Substitutions in an antibody Fv against a bacterial helix-turn-helix domain protein

The starting design was an antibody Fv modelled against two stretches of a bacterial helix-turn-helix domain protein. Every structure and outcome here came from computation, with nothing measured in an assay.

Target: MAKAPENFAETVKEVRQQLGLSQEELAHELGVSFSTINRWENSKTVPFKLARRQFEAFCERMKKQGKLA

Starting design: VH: QVQLVQSGAEVKETGESLNISCKVSGNFSTRGDISWVRQMPGNGLEWMGRIALSLGGTNYRPSFQGHVTISADKSTSTAYLQWRSLKASDTAMYYCARSEYGDDNPPYRRNGLDIWGQGTMVTVSS VL: EIVMTQSPLTLPVTPGAPASISCRSSQSLVASNGYSKLDWYLQKPGQSPQLLIYLASNRASGVPDRFSGSGSGTDFTLKISRVEAEDVGVYYCMQTYGFLDFGQGTRLEIK

Computed backbone of the complex, before any changes:
């Protein structure tokens, strides 16, 4: 997998903060480890295609429920 | 610290367009949303929608979807509420309000509308 | 849309007496992290609304401790332990679980 897009870390943090979740709570919602969320927000790893797709699908569900802008 | 200053009162006719503004003093890139809230004469508060200030995403109450547009301009630290065609039922007081995200320490929160603008009265005559 | 129902709609109170305002939601407001996504606002006559309580029970900055919020799930209460003249206005609950919805308001009056 290539490097994460420049704004992915910011997007993960923005989504988490809009939802009012800790990194551990977001990890639970996505089915990934706390360490994965922490590394994403600190731009230390790129998400694999599946993980990126899972995150995007989660965001779409949250937008449809009015929980995310 | 943060203040929201809204544009002045408007008197319009049905069918006209309108753009009212909400200027954010202080750090516009602060993590948070700007919401627009309607209060029709003699009535309660009604949330219309919001815009996330950092990434620009919008979220509308379904009943307002397509009737109004919410936008923001980072260069002027200003949020907007726009109508392409006003209706008489658009006569109301309009407030902008900010919801601030919590910091990265517990408890994390996406919380109440803690800073409010002074309101913009819009009167639409037929 | 989550329907927010307040009672009473008008609340006359003797100065110094306690007041209690109820808010009920049409569905649970409990988020996955256990917080109840419910705020309380006061709109004093001629003023913009102001935040009193967020996440059911947390007082906003500068709000006197005579205001308290309680409840979880679908049933919420705002209490004022000793009503003062400056507390006159309309109180709104608002759900923040999704597409934010206000209650219809409770007008607090001094009798």
């Amino acid at each position: 997998m290539a490097k994460a897009p420049e704004n992915f870390a910011e997007t993960v943090k923005e989504v988490r903060q809009q939802l009012g979740l800790s990194q551990e709570e977001l990890a639970h919602e996505l089915g990934v480890s706390f360490s994965t969320i922490n590394r994403w927000e600190n731009s230390k790893t790129v998400p694999f295609k599946l993980a990126r797709r899972q995150f995007e699908a989660f965001c779409e569900r949250m937008k449809k429920q009015g929980k995310l802008a | 610290q943060v203040q929201l200053v809204q544009s002045g009162a408007e008197v319009k006719e049905t069918g006209e367009s309108l753009n009212i503004s909400c200027k954010v003093s202080g750090n516009f890139s602060t993590r948070g949303d700007i919401s627009w809230v309607r209060q029709m004469p003699g009535n309660g508060l009604e949330w219309m929608g919001r815009i996330a200030l950092s990434l620009g995403g919008t979220n509308y109450r379904p009943s307002f979807q397509g009737h109004v547009t919410i936008s923001a301009d980072k260069s002027t630290s200003t949020a907007y509420l726009q109508w392409r065609s006003l209706k008489a039922s658009d006569t109301a007081m309009y407030y902008c309000a900010r919801s601030e995200y919590g910091d990265d320490n517990p408890p994390y929160r996406r919380n109440g509308l803690d800073i409010w603008g002074q309101g913009t009265m819009v009167t639409v005559s037929s | 849309e989550i329907v927010m129902t307040q009672s009473p709609l008008t609340l006359p109170v003797t100065p110094g007496a306690p007041a209690s305002i109820s808010c009920r939601s049409s569905q649970s407001l409990v988020a996955s992290n256990g917080y109840s996504k419910l705020d309380w606002y006061l709109q004093k006559p001629g003023q913009s609304p102001q935040l009193l309580i967020y996440l059911a029970s947390n007082r906003a900055s500068g709000v006197p401790d005579r205001f308290s919020g309680s409840g979880s799930g679908t049933d919420f209460t705002l209490k004022i332990s000793r009503v003062e003249a400056e507390d006159v206005g309309v109180y709104y609950c608002m759900q923040t679980y999704g597409f934010l919805d206000f209650g219809q308001g409770t007008r607090l009056e001094i009798k």

Numbering is sequential along each chain. Binder residues are marked heavy or light, and all others are the target's. Heavy Tyr101 lay against target Glu14, Gln17 and Gln18, while heavy Asp104 paired with Arg16. Heavy Arg50 and Asn59, with light Tyr97 and Phe99, held the target's C-terminal tail, from Lys64 to Ala69. This design was the first incumbent, the best so far on which each step was built.

The first step put glutamate in place of heavy Arg50 and leucine in place of heavy Arg110, and predicted binding was far weaker. The arginines had hydrogen-bonded to the target backbone at Gly66 and Gln18. Neither replacement can donate such a bond, a possible cause, though the variant could not be placed reliably.

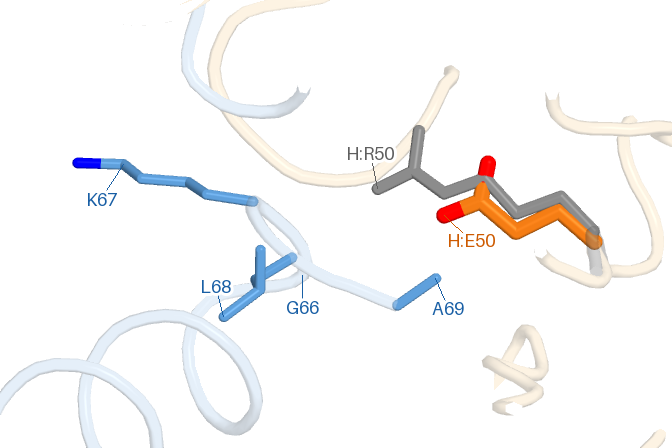
Heavy Arg50 (gray) and its glutamate replacement (orange) are overlaid on the earlier pose by target Gly66 to Ala69 (blue). The close-ups each come from a single predicted structure, whose polar contacts are dashed; the text goes by what most predictions agree on, which may be fewer bonds.

With glycine in place of heavy Asp103 and serine in place of light Gly98, the modelled interface improved. The serine hydrogen-bonded to the target's Gln65 backbone, previously only grazed, and light Phe99 gained a backbone bond to Gly66. The new glycine merely brushed Gln17, where aspartate had made no lasting contact. A better-secured tail may explain the gain, and this variant became the incumbent.

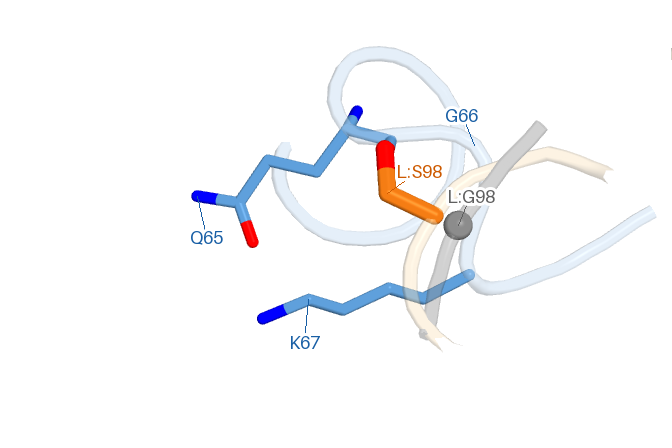
Serine replaces light Gly98 beside target Gln65, Gly66 and Lys67.

Glycine in place of light Tyr97 and aspartate in place of light Ser98 sent computed binding sharply down. No dependable pose emerged, but glycine could not reproduce the tyrosine's packing and hydrogen bond with target Lys67, and aspartate probably forfeited the bond to Gln65.

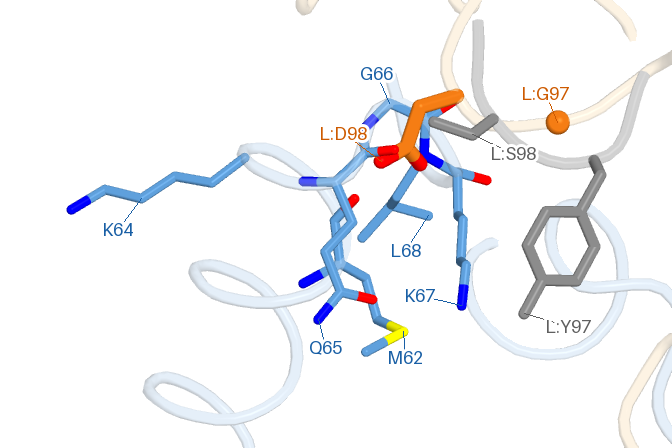
Light Gly97 and Asp98 are overlaid on the earlier pose near target Gln65 and Lys67.

Isoleucine in place of heavy Gly57, with glutamine in place of light Ser98, underperformed badly in silico. The glycine had skimmed target Ala69, and the serine had bonded to Gln65. Larger side chains may crowd the tail, although the pose was too uncertain to tell.

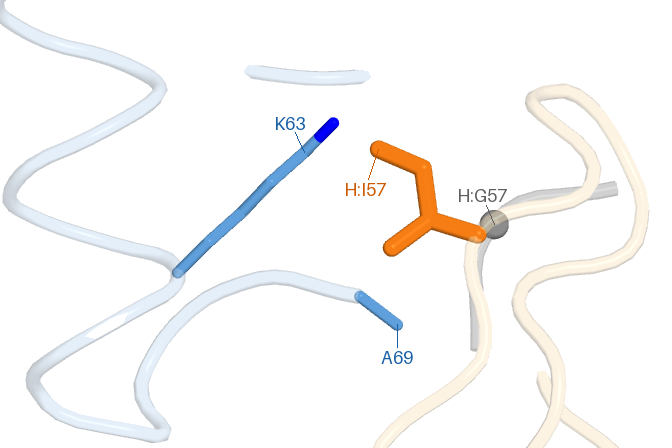
Isoleucine replaces heavy Gly57 on the earlier pose, near target Lys63 and Ala69.

Isoleucine in place of both heavy Asp33 and heavy Tyr108 was predicted to improve binding. Heavy Ile33 packed against target Gln18, where aspartate had found no steady partner. Heavy Ile108 gave up the tyrosine's packing on Leu21 and Ser22, while heavy Pro107 settled onto Gly20 and the heavy Gly103 backbone bonded to Gln17. These gains apparently outweighed packing lost here and elsewhere, and both substitutions were kept.

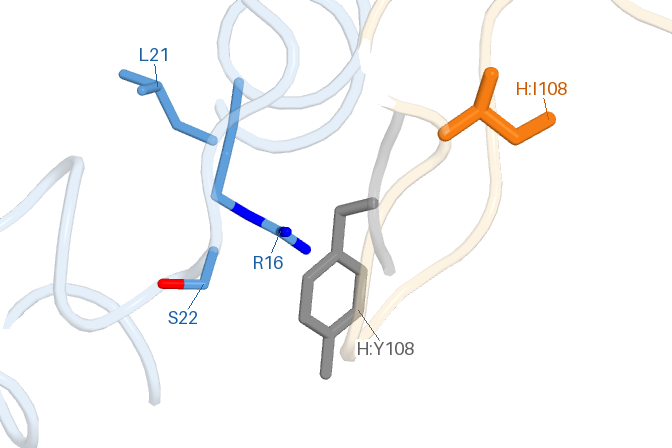
Isoleucine replaces heavy Tyr108 near target Arg16, Leu21 and Ser22.

Next came aspartate in place of heavy Ser54, phenylalanine in place of heavy Gly57 and serine in place of heavy Gly103, and the modelled interface deteriorated greatly. Phenylalanine packed against target Lys63 and Ala69, but aspartate sat near Glu10 and Glu14, which probably repelled it. The backbone bond to Gln17 vanished, as did heavy Arg109's hydrogen bond to Gly20 and salt bridge to Glu25.

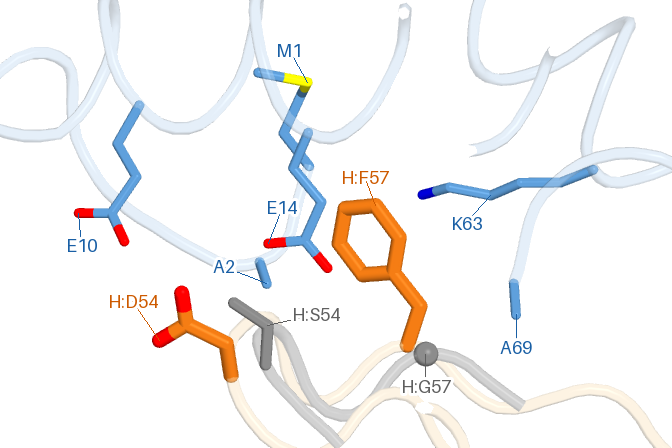
The substituted heavy Asp54 and Phe57 appear with target Glu10, Glu14, Lys63 and Ala69.

Valine in place of both heavy Ala52 and heavy Ser54, plus leucine in place of heavy Asp104, made predicted binding much weaker. The valines added no contacts. Leucine lay against target Lys13, Arg16 and Gln17 but surrendered the salt bridge to Arg16, and heavy Ile33 and Gly103 lost their holds on Gln18 and Gln17. Nonpolar packing may be a poor trade on this polar helix.

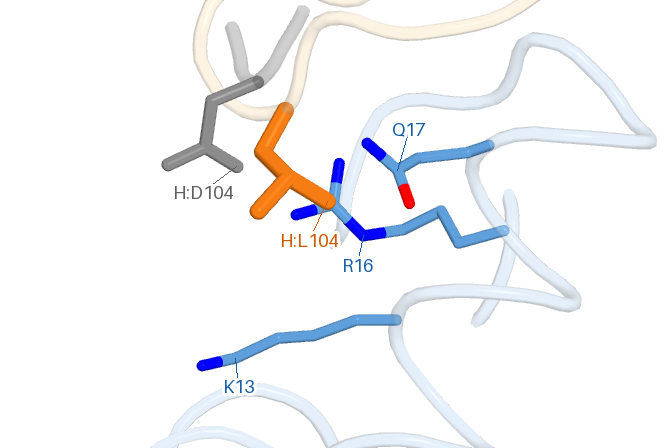
Leucine replaces heavy Asp104 beside target Lys13, Arg16 and Gln17.

With serine in place of heavy Arg50 and tyrosine in place of heavy Pro107, computed binding fell steeply. Arginine had held target Gly66 and Ala69, and proline had covered Gly20 to Ser22. Neither newcomer kept a stable contact, and heavy Arg109 again let go, suggesting that proline helps position its loop.

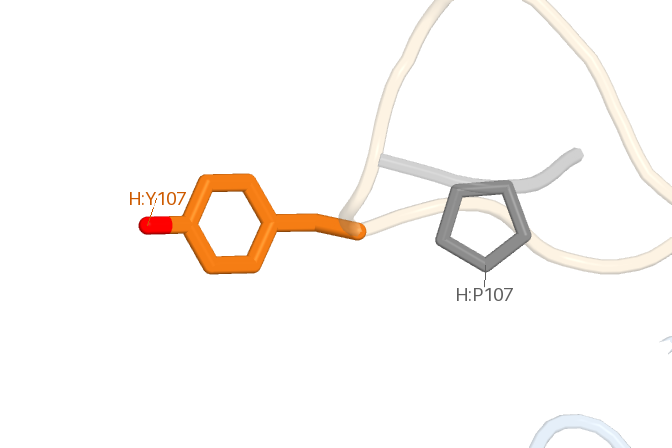
Tyrosine replaces heavy Pro107, with the old binder overlaid on the new pose and no target residue close enough to draw.

Valine in place of heavy Ile33 and glutamate in place of heavy Gly57 were predicted to impair binding. Glutamate gained a salt bridge to target Lys63, but valine touched Ala69 instead of Gln18, and light Phe99 came off Gln65. A new charge pair did not guarantee a better design.

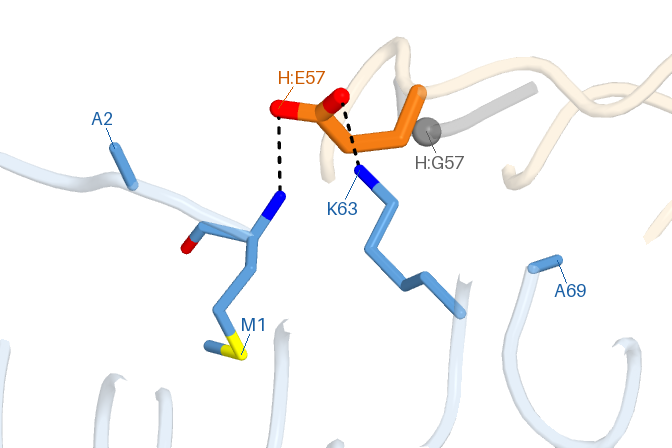
Glutamate replaces heavy Gly57 near target Lys63 and Ala69.

Arginine in place of heavy Leu55, leucine in place of heavy Gly57 and glutamate in place of heavy Asn59 left predicted binding far weaker. The original leucine had rested on target Glu14, and asparagine had bonded to the Leu68 backbone and packed against Ala69. Without a trustworthy pose, the cause stayed unresolved.

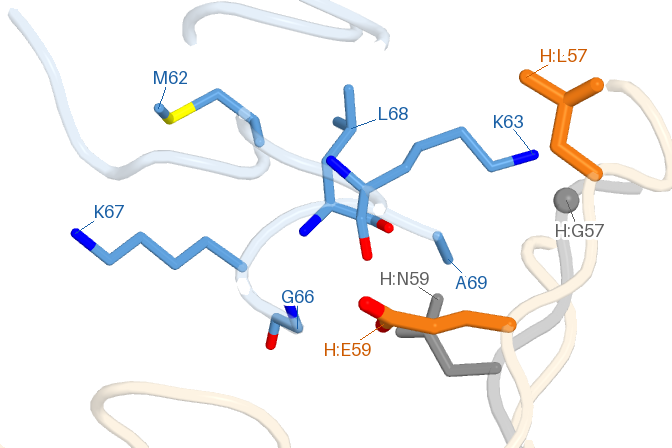
The substituted heavy Leu57 and Glu59 appear with target Lys63, Leu68 and Ala69.

Glutamate in place of both heavy Asn59 and heavy Tyr101 greatly underperformed the incumbent in silico. The pose was again uncertain. Tyrosine had hydrogen-bonded to target Glu14, so an acid there may have been repelled, while the other glutamate may have broken the bond to Leu68.

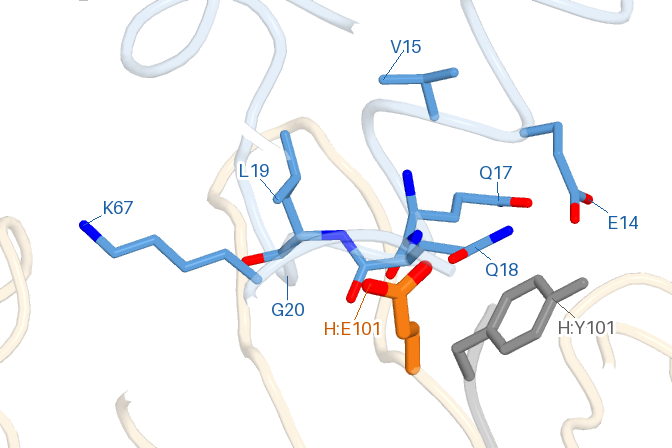
Glutamate replaces heavy Tyr101 on the earlier pose, by target Glu14, Gln17 and Gln18.

Histidine in place of heavy Arg109 and leucine in place of light Tyr97 lowered computed binding. Histidine kept the bond to target Gly20 but lost the salt bridge to Glu25, as expected of a mostly neutral side chain. Leucine scarcely reached Lys67, where tyrosine had packed, and light Ser32 lost its bond to Glu29.

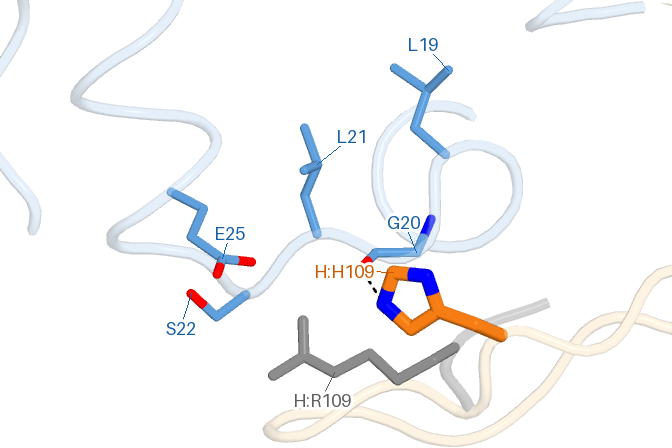
Histidine replaces heavy Arg109 near target Gly20 and Glu25.

With glycine in place of heavy Leu55 and threonine in place of heavy Tyr101, predicted binding was essentially unchanged, and the incumbent stayed. Packing on target Glu14 and Gln18 disappeared, along with the tyrosine's hydrogen bond. These prominent contacts therefore seemed dispensable.

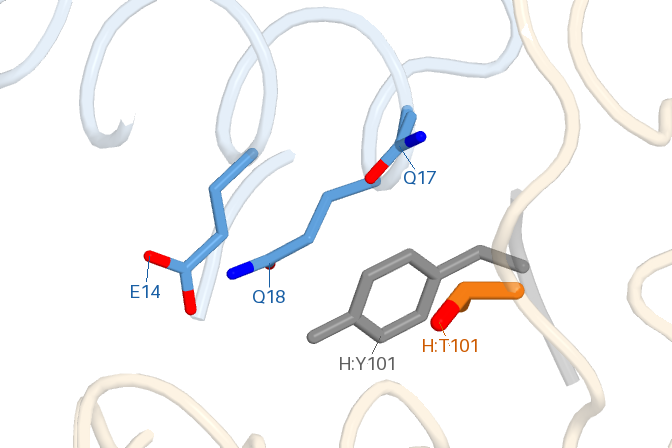
Threonine replaces heavy Tyr101 near target Glu14, Gln17 and Gln18.

Phenylalanine in place of heavy Leu55 and leucine in place of heavy Pro107 made the modelled interface deteriorate. The ring packed against target Thr11 instead of Glu14, and leucine abandoned the proline's patch at Gly20 to Ser22. Heavy Gly103 and Arg109 also lost hydrogen bonds, again consistent with proline shaping the loop.

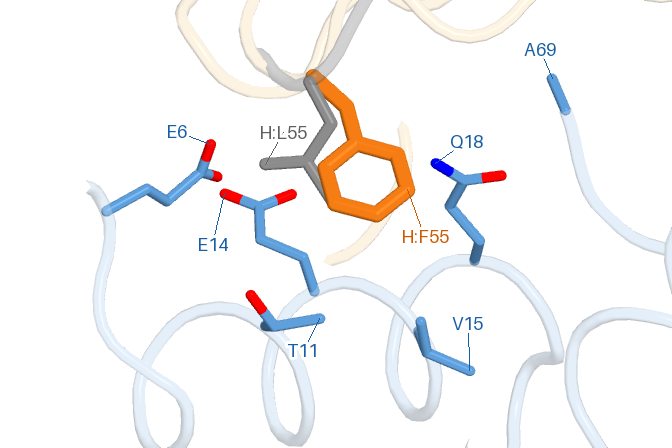
Phenylalanine replaces heavy Leu55 near target Thr11 and Glu14.

Tyrosine in place of heavy Arg50, with arginine in place of heavy Gly57, weakened predicted binding. Tyrosine retained packing on target Ala69 but not the bond to Gly66. The new arginine bonded to the Ala69 backbone, yet this and other gains apparently fell short, as heavy Ile33 left Gln18 and heavy Arg109 lost its bond to Gly20.

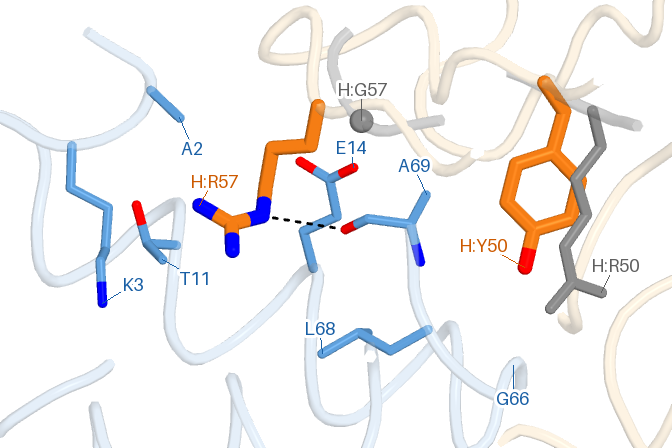
The substituted heavy Tyr50 and Arg57 appear with target Gly66, Leu68 and Ala69.

Asparagine in place of both heavy Asp104 and light Ser36, plus glutamate in place of light Tyr97, outperformed the incumbent in silico. Heavy Asn104 exchanged the salt bridge to target Arg16 for hydrogen bonds to Arg16 and Gln17, removing a negative charge near Glu41. Light Glu97 formed a salt bridge with Lys67, where tyrosine had only packed, while light position 36 stayed out of steady contact. Better charge matching probably helped, and all three were kept.

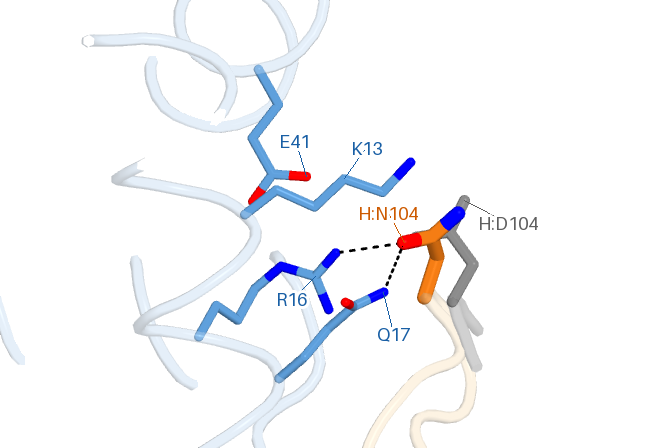
Asparagine replaces heavy Asp104 among target Arg16, Gln17 and Glu41.

That variant was the best overall, with predicted binding far stronger than at the start. It carried heavy Ile33, Gly103, Asn104 and Ile108, and light Asn36, Glu97 and Ser98.

Final design: VH: QVQLVQSGAEVKETGESLNISCKVSGNFSTRGIISWVRQMPGNGLEWMGRIALSLGGTNYRPSFQGHVTISADKSTSTAYLQWRSLKASDTAMYYCARSEYGGNNPPIRRNGLDIWGQGTMVTVSS VL: EIVMTQSPLTLPVTPGAPASISCRSSQSLVASNGYNKLDWYLQKPGQSPQLLIYLASNRASGVPDRFSGSGSGTDFTLKISRVEAEDVGVYYCMQTESFLDFGQGTRLEIK

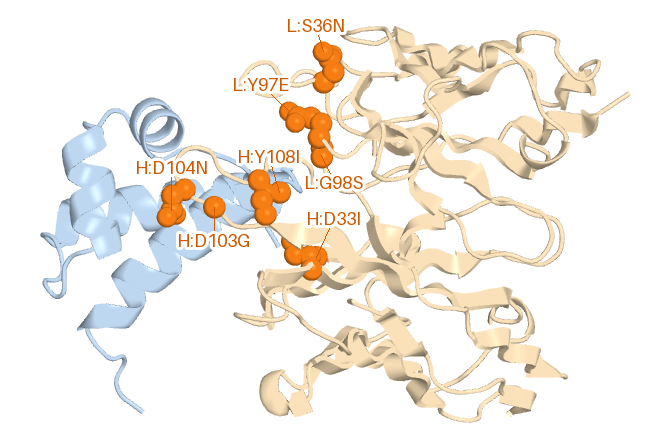
The final complex shows the target in pale blue, the binder in pale orange and the changed side chains as orange spheres.

Because substitutions always came in groups, individual preferences remain inferences. At the target's tail, the predictions favor side chains that hydrogen-bond to backbone (heavy Arg50, heavy Asn59 and light Ser98) and an acid at light 97 facing Lys67. Along the other stretch, they favor heavy Ile33 against Gln18, a flexible heavy Gly103 and neutral, polar heavy Asn104 by Arg16 and Gln17, heavy Pro107 over Gly20 to Ser22, and a positive heavy Arg109 facing Glu25. They disfavor acids near target Glu14 or at heavy 59, and larger residues at light 98. They also favor leaving heavy Gly57 alone, since every variant with a side chain there fared worse, even when it added contacts.